Target, a RidA family protein from Pseudomonadota: MTMPIPSNPPTVSPPVGAYSHVVQVKAGSDLFYIAGQVGLTPEGVLPASLEEQAEQAFANIARILTAEGMTAANLVKLNLYIVMGHPAATVRAARIKALGADIKAASTLVYVPQLVEPKYLVEVEAVAAR

Starting antibody Fv (heavy chain HC and light chain LC, each numbered sequentially): VH: QVQLVQSGAEVKKPGASVKVSCKASGYTFTSLDTHWVRQAPGQGLEWMGEIQTYFDYNNYNEKFKSRVTMTRDTSTSTVYMELSSLRSEDTAVYYCARDDYADMQYLWGQGTTVTVSS VL: DIQMTQSPSSLSASVGDRVTITCRASQGIGSNLAWYQQKPGKAPKLLIYSADILATGVPSRFSGSGSGTDFTFTISSLQPEDIATYYCQQFSSFPFTFGQGTKLEIK

This is the structural model for those sequences.
């Protein structure tokens, strides 16, 4: 079992926070593609606030990692989708609470006009490896 | 190393406009939101708004919405804040801050002093 | 808008003292609160994120706590370089708002 290998090529400006420009997955690793998670609880309840939806979405990622025998250290890539007009800062804070401050995954955050249903304010998809 | 470099100090008369620039170096401009915060002499910090990079979409504090415009030039990695119909109470240091992807950092420009006097 | 009220507005303490600053939000903001340090003539510097998470490179003598409406910022042992004005800021909803600031001096 080999952990993902984060790095920051010196030819690119350094990251300004808790992510890496590149995460290498070595041959022989198991790859896990985690479908987009919205803020639904295990009981199927959607909280109303952005903060609660974001915390739940990242908690769902953490639950999936645990079920596959992994932790946040196994994350390779995160893609974060936030509905326009909502603070990205709230979603990033939720990530730190659920996954920890020392995340080295490669990450993308974009604003979108709407998710598949208007009540969903945030969605998170991921790739992990072990 | 990432830096936010702002345009120089401005002296303006009431009723005029001011346009402050904020240039990012050492990163791809299009990936991050830019916030503008001002500080009047001897006073606290006041959030003016943000420009969301991907959609040319702005979230303005209602206090400034009728007078503020934030724009971008991705070819030069520069964001602009323009404040019109200036009043003496608009005298302040204006800061740009980049809300980066990691959210553990607000990278701040050095500040631009705008003085509005008759 | 969410109003942020800091206490005290100023204080004076000796090197080595424990310093506590409070911040109250006019409505619940969860843990979406940041603490900044600002020295004269300089841009603010982030110290604490999400109420209790230290920013990278910030000394461990700084800490934060709280959720909902009541928040506390603590310097466990005041150092001479900690002379500054300290601000809380909510990032739960637009417009983002700051407390009025707390000016900290060494006596």
């Amino acid at each position: 079992m080999t952990m993902p290998i984060p790095s920051n090529p010196p030819t690119v400006s350094p990251p300004v926070g808790a992510y890496s420009h590149v995460v290498q997955v070595k041959a022989g690793s198991d790859l896990f593609y985690i479908a987009g998670q919205v803020g639904l609880t295990p009981e199927g309840v959607l909280p109303a606030s952005l903060e609660e939806q974001a915390e739940q979405a990242f908690a769902n990622i953490a639950r999936i990692l645990t079920a596959e025998g992994m932790t946040a250290a196994n994350l390779v890539k995160l893609n974060l989708y936030i509905v326009m007009g909502h603070p990205a800062a709230t979603v990033r804070a939720a990530r730190i609470k659920a996954l920890g401050a020392d995340i080295k995954a490669a990450s993308t955050l974009v604003y979108v006009p709407q998710l598949v249903e208007p009540k969903y304010l945030v969605e998170v998809e991921a790739v992990a490896a072990r | 190393q990432v830096q936010l470099v702002q345009s120089g100090a401005e002296v303006k008369k009431p009723g005029a406009s001011v346009k402050v620039s904020c240039k990012a170096s050492g990163y791809t401009f299009t990936s991050l939101d830019t916030h503008w915060v001002r500080q009047a002499p001897g006073q606290g910090l006041e959030w003016m708004g943000e420009i969301q990079t991907y959609f040319d979409y702005n979230n303005y504090n209602e206090k400034f919405k009728s007078r503020v415009t934030m724009t971008r030039d991705t070819s030069t990695s520069t964001v602009y804040m323009e404040l019109s119909s200036l009043r003496s109470e608009d005298t302040a240091v204006y800061y740009c801050a980049r809300d980066d992807y990691a959210d553990m950092q607000y990278l701040w420009g050095q500040g631009t002093t705008v003085t509005v006097s008759s | 808008d969410i109003q942020m009220t800091q206490s005290p507005s100023s204080l004076s303490a000796s090197v080595g003292d424990r310093v506590t600053i409070t911040c109250r939000a006019s409505q619940g903001i969860g843990s979406n609160l940041a603490w900044y340090q600002q020295k004269p003539g300089k841009a603010p510097k982030l110290l604490i994120y999400s109420a209790d998470i230290l920013a990278t490179g910030v000394p461990s003598r700084f800490s934060g706590s709280g959720s909902g409406t009541d928040f506390t910022f603590t310097i466990s042992s005041l150092q001479p370089e900690d002379i500054a004005t300290y601000y809380c800021q909510q990032f739960s909803s637009f417009p983002f708002t700051f407390g009025q600031g707390t000016k900290l001096e060494i006596k």

All structures and binding changes here were computed predictions, not measurements.

Step 1 swapped in HC F55D and HC Y57F, and the variant's affinity was estimated to be close to that of the starting design. In CDR-H2, F55 had rested against target Y111 and Y57 against target M84. The swaps traded one ring for a carboxylate and took the hydroxyl off the other. The variant could not be placed reliably, so its contacts offered no explanation. The start remained the running best.

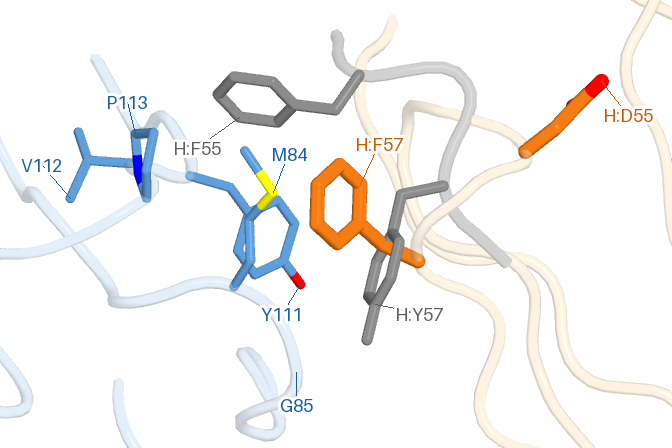
HC F55D and HC Y57F near target M84 and Y111, with old side chains in gray, new ones in orange and target residues in blue. Here and below, any dashes link polar atoms that lie close in one sampled model; a bond that most other predictions lack is treated as absent in the text.

Step 2 paired HC Y101N with LC F94Y, and modeling suggested looser binding than the running best. Y101 in CDR-H3 had lain against target Y19, S107 and L109, and F94 in CDR-L3 against target G85 and P87. The new arrangement was uncertain. Asparagine may have offered too little packing surface, or the added hydroxyl may have fitted poorly beside the proline.

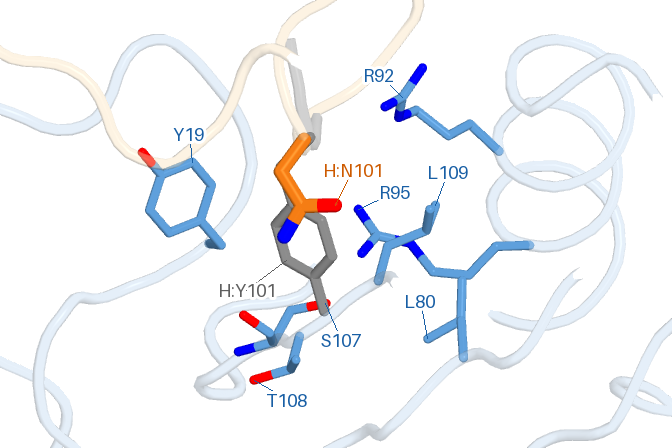
HC Y101N near target Y19, S107 and L109.

Step 3, HC F55D with HC A102L, amounted to a predicted downgrade to binding. The small A102 in CDR-H3 had fitted against target loop residues G17 and A18, while F55 had met target Y111. No dependable pose emerged. Because F55D had also been in the neutral pair of step 1, the bulkier leucine was the likelier cause, though it was not tested alone.

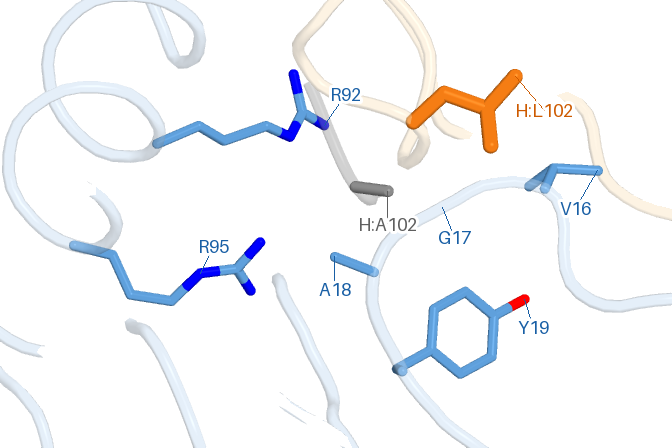
HC A102L beside target G17 and A18.

Step 4 combined HC D100N and LC F96D, and estimated affinity fell below that of the running best. D100 in CDR-H3 had made a backbone hydrogen bond to target R92, and F96 in CDR-L3 had leaned on target P87. The new contacts could not be assigned. Removing an acid near arginine and putting one against a nonpolar proline ring were both plausible costs.

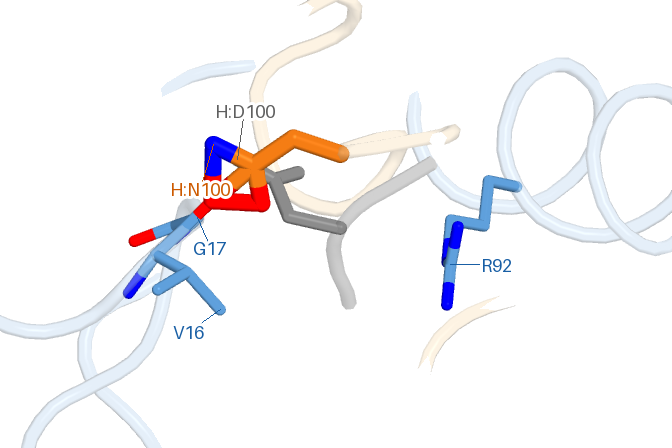
HC D100N near target V16, G17 and R92.

Step 5 introduced HC F55S and HC D103R, which loosened binding in the model. F55 had covered target Y111, whereas D103 in CDR-H3 had only grazed target R92 and I96. Without a trustworthy pose the reasons stayed tentative: serine lacked the aromatic surface, and the new arginine may have been repelled by target R92.

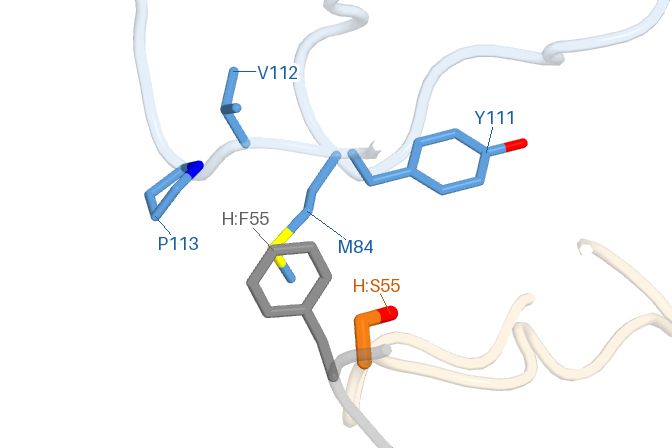
HC F55S near target M84 and Y111, with the variant laid onto the earlier design's pose.

Step 6, HC A102P with LC S31N, came out as a computed downgrade. A102 had touched target G17 and A18. S31 in CDR-L1 had made a hydrogen bond to target K97 and a backbone hydrogen bond to target E51. Where the replacements sat was unclear. Proline might have constrained CDR-H3 awkwardly, or the longer asparagine might have upset the geometry of those bonds.

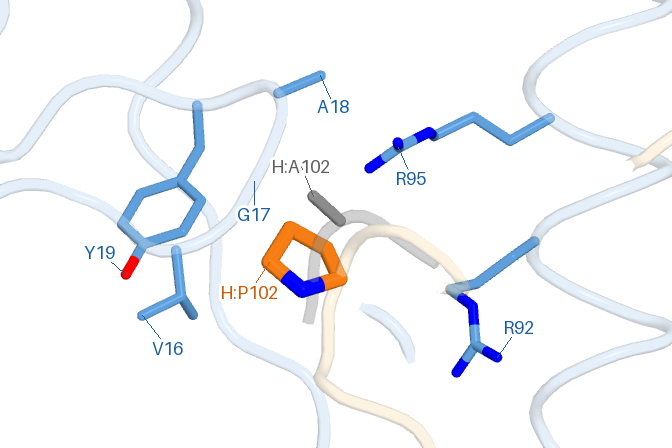
HC A102P beside target G17, A18 and Y19.

Step 7 made HC A102D and LC N32A, and affinity was estimated to be far higher than that of the running best. D102 gave up alanine's contact with target G17 and A18 and found no stable partner. In CDR-L1, N32 had hydrogen-bonded to target E51 and pressed against E51 and T90, while A32 kept only the packing with E51.

The binder also shifted on the target. HC D33 formed a salt bridge with target R92, HC Y57 reached target Y111, and LC S50 met target K97. Hydrogen bonds were lost from the HC Y27 backbone to target S13, from HC D33 to target Y111, and from LC Y49 to the backbone of target A89. The benefit probably came from this reseating, since neither new side chain added a contact itself. Both swaps were carried forward as the running best.

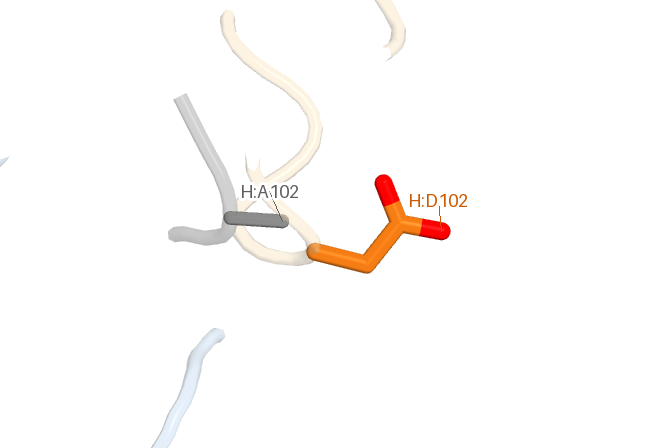
HC A102D, with the old binder laid onto the new pose and no target residue near enough to draw.

Step 8 tried HC T30Y and HC L32Y, and the modeled complex suggested much looser binding. In CDR-H1, T30 had brushed target V16, and Y30 held no lasting contact. L32 had lain against target V16 and R92, but Y32 kept only V16. The pose moved again, breaking the HC D33 salt bridge to target R92 and the contacts of HC Q52 and Y57 with target Y111. Some starting contacts returned, including the hydrogen bonds from HC D33 to target Y111 and LC Y49 to target A89. The added bulk may have pushed the binder off its newer seat.

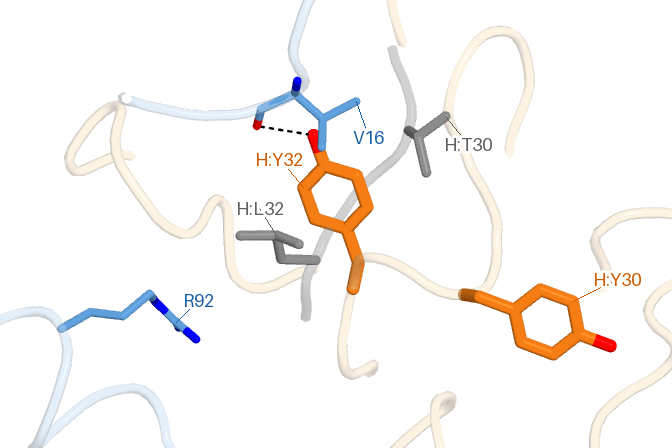
HC T30Y and HC L32Y near target V16 and R92.

Step 9, HC L32H with HC D33E, was a predicted upgrade to binding. Like the leucine, H32 lay against target R92, but it replaced packing against target V16 with a hydrogen bond to that residue's backbone. E33 retained the salt bridge to target R92. Histidine's compact polar ring seemed suited to a spot between an arginine and exposed backbone, and glutamate's extra reach may have eased the charge pairing. Their shares could not be separated, and both joined the running best.

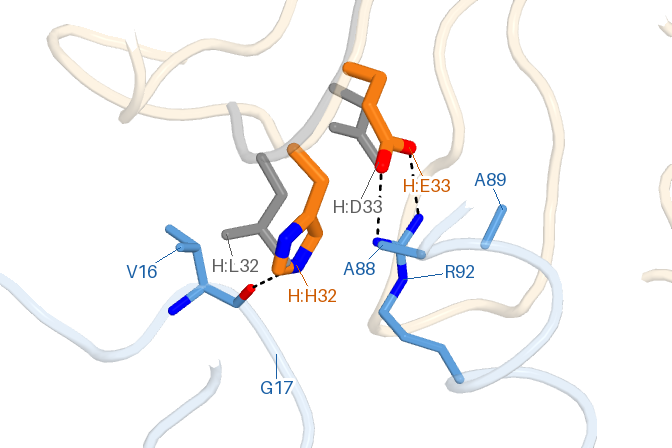
HC L32H and HC D33E near target V16 and R92.

Step 10 paired LC D52A with LC F94Q, and estimated affinity was far below that of the running best. D52 in CDR-L2 had formed a salt bridge with target K97, and F94 had covered target G85 and P87. The variant had no reliable placement. Alanine could not pair with the lysine, and flexible, polar glutamine was probably a poor substitute for a flat ring.

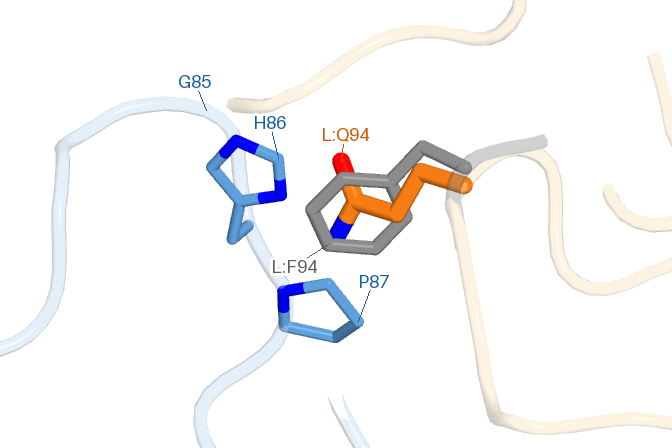
LC F94Q near target G85, H86 and P87, with the variant laid onto the earlier design's pose.

Step 11 brought in HC Y101T and LC S31N, and the modeled complex pointed to looser binding. Y101 had by then settled against target G17 and A18, whereas T101 only skimmed target R92 and I96. N31 lost serine's backbone hydrogen bond to target E51. HC D102 gained contact with target G17 and a salt bridge to target R95, while HC Y54 left target V16. The new charge pair apparently did not repay the losses.

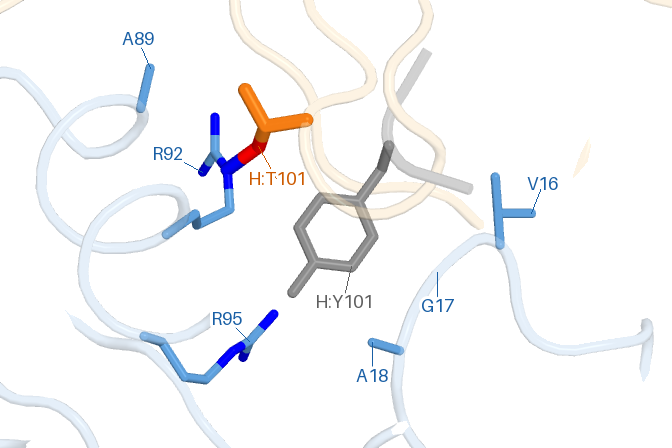
HC Y101T near target G17, A18, R92 and R95.

Step 12, LC A32N with LC S93T, registered as a large predicted downgrade. The restored N32 added to alanine's packing a hydrogen bond to target E51 and contact with target T90. T93 in CDR-L3, like the serine, hardly reached target P87. Despite some gains elsewhere, HC H32 lost its hold on target V16 and R92, and HC Q52 lost its hydrogen bond to target Y111. Together with step 7, this suggested that a small residue at LC 32 let the heavy chain sit better, although neither step isolated that swap.

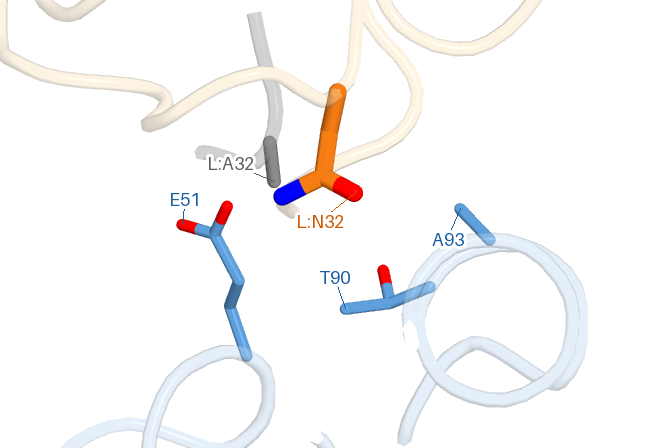
LC A32N near target E51, T90 and A93.

Step 13 combined LC D52S and LC F94L, and affinity was estimated to be much lower than that of the running best. The salt bridge from D52 to target K97 dwindled to a faint touch from S52. L94 kept phenylalanine's contact with target P87 but not G85, and LC F91 came away from target A89. As in step 10, the acid and the ring were removed together, so either or both could have mattered.

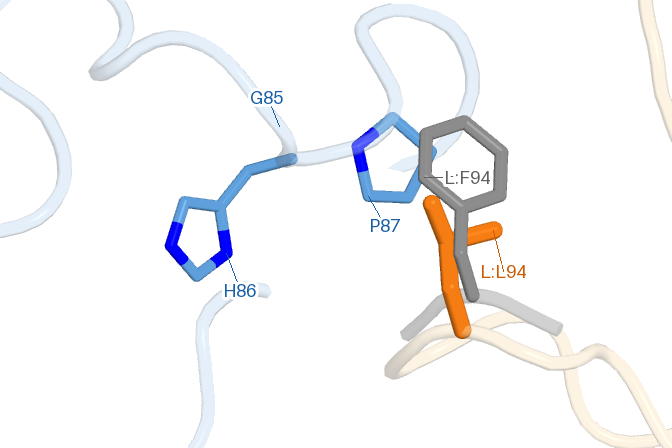
LC F94L beside target G85, H86 and P87.

Step 14 made HC Q52K and HC Y101I, which weakened modeled binding. In CDR-H2, K52 preserved glutamine's hydrogen bond to target Y111 and also lay against it. I101 met target V16 and G17, where tyrosine had met G17 and A18. These contacts did not readily explain the decline.

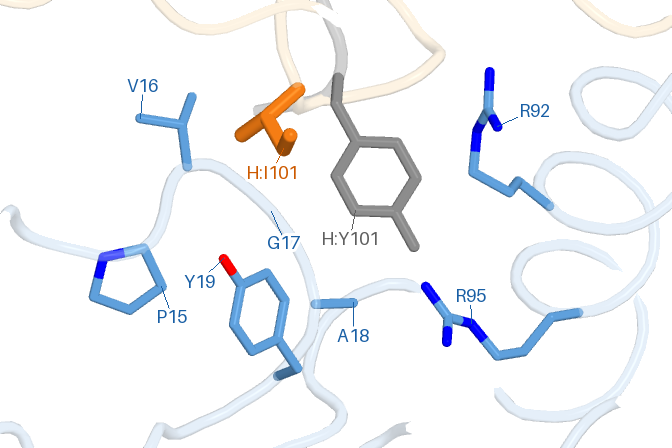
HC Y101I near target V16, G17 and A18.

Step 15, LC Y49H with LC F96G, was a steep downgrade in predicted binding. The framework residue Y49 had rested on target helix residue A93, and F96 on target P87. The variant's position could not be settled. Glycine removed a side chain entirely and histidine offered a smaller, more polar ring, so lost nonpolar packing was a reasonable guess.

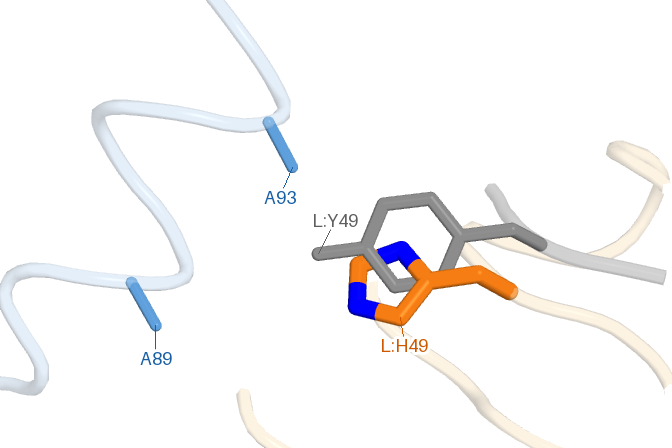
LC Y49H near target A89 and A93.

Step 16 introduced HC Y54R and HC Y101K, and estimated affinity was lower than that of the running best. Y54 in CDR-H2 had touched target V16, but R54 found no consistent partner. K101 left tyrosine's place at target G17 and A18 and lay against target R92, bringing like charges together. HC H32 also lost its contacts with target V16 and R92. Repulsion may have added to the cost of losing the rings, though uncharged replacements at HC 101 had fared poorly too.

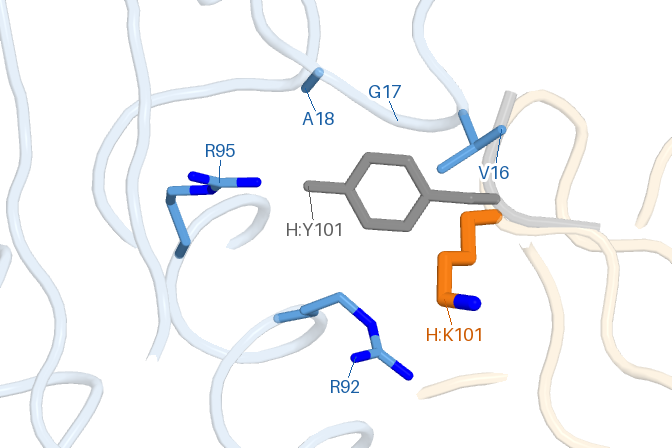
HC Y101K near target G17, A18 and R92.

Step 17 paired HC Y101N with LC G30N, and the modeled complex suggested far looser binding. N101 sat against target R92 instead of G17 and A18. In CDR-L1, G30 had scarcely met target S49, E51 and E52, while N30 pressed on E51 and hydrogen-bonded to target E55. Other bonds appeared, from HC E33 to target Y111 and from LC S31 to target K97. However, packing was lost between HC H32 and target R92, HC Y54 and target V16, and LC A32 and target E51. The added polar contacts seemed not to make up for that packing.

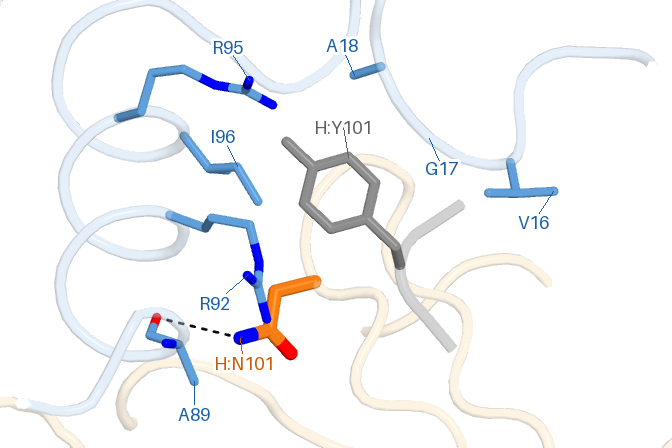
HC Y101N near target V16, G17, A18 and R92.

The overall best was the design from step 9, which carried HC L32H, HC D33E, HC A102D and LC N32A. It was predicted to bind far better than the start, and its interface was modeled with confidence.

Final design: VH: QVQLVQSGAEVKKPGASVKVSCKASGYTFTSHETHWVRQAPGQGLEWMGEIQTYFDYNNYNEKFKSRVTMTRDTSTSTVYMELSSLRSEDTAVYYCARDDYDDMQYLWGQGTTVTVSS VL: DIQMTQSPSSLSASVGDRVTITCRASQGIGSALAWYQQKPGKAPKLLIYSADILATGVPSRFSGSGSGTDFTFTISSLQPEDIATYYCQQFSSFPFTFGQGTKLEIK

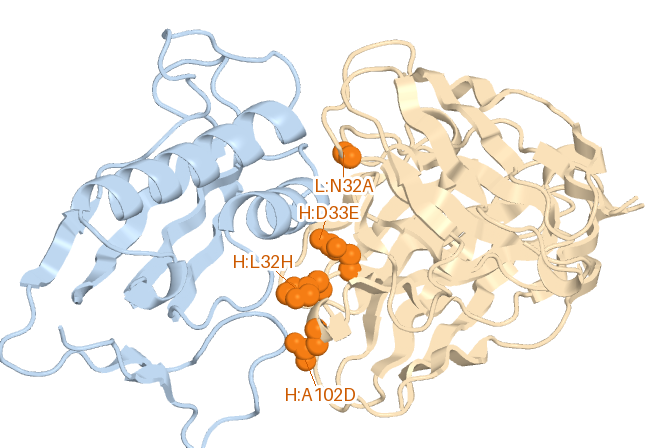
The whole final complex, with the target in pale blue, the binder in pale orange and the side chains changed from the start as orange spheres.

The predictions favored acids facing the target's helical basic residues, with HC E33 at target R92 and LC D52 at target K97. They also favored a compact polar ring at HC 32, able to lie against target R92 while bonding to the V16 backbone. At LC 31 and 32, beside target E51, small serine and alanine were preferred to asparagine. HC D102 was retained without a steady contact of its own.

Aromatic rings supplied much of the remaining modeled interface. HC Y101 covered target G17 and A18, HC Y54 met target V16, and LC F94 and F96 lay against target P87. LC Y49 and F91 rested on the target helix around A93, with HC M104 nearby on target I96. HC Q52, F55 and Y57 gathered around target Y111, although the last two had tolerated a joint change in the starting design.

The predictions disfavored replacing the rings at HC 101, LC 94 and LC 96, removing the acid at LC 52, putting tyrosines at HC 30 and 32, and adding positive charge near target R92. Because every swap came paired with another, these preferences remained inferences. Across the steps, a new hydrogen bond or salt bridge was a poor guide on its own, and the favored design kept both chains seated against the target at once.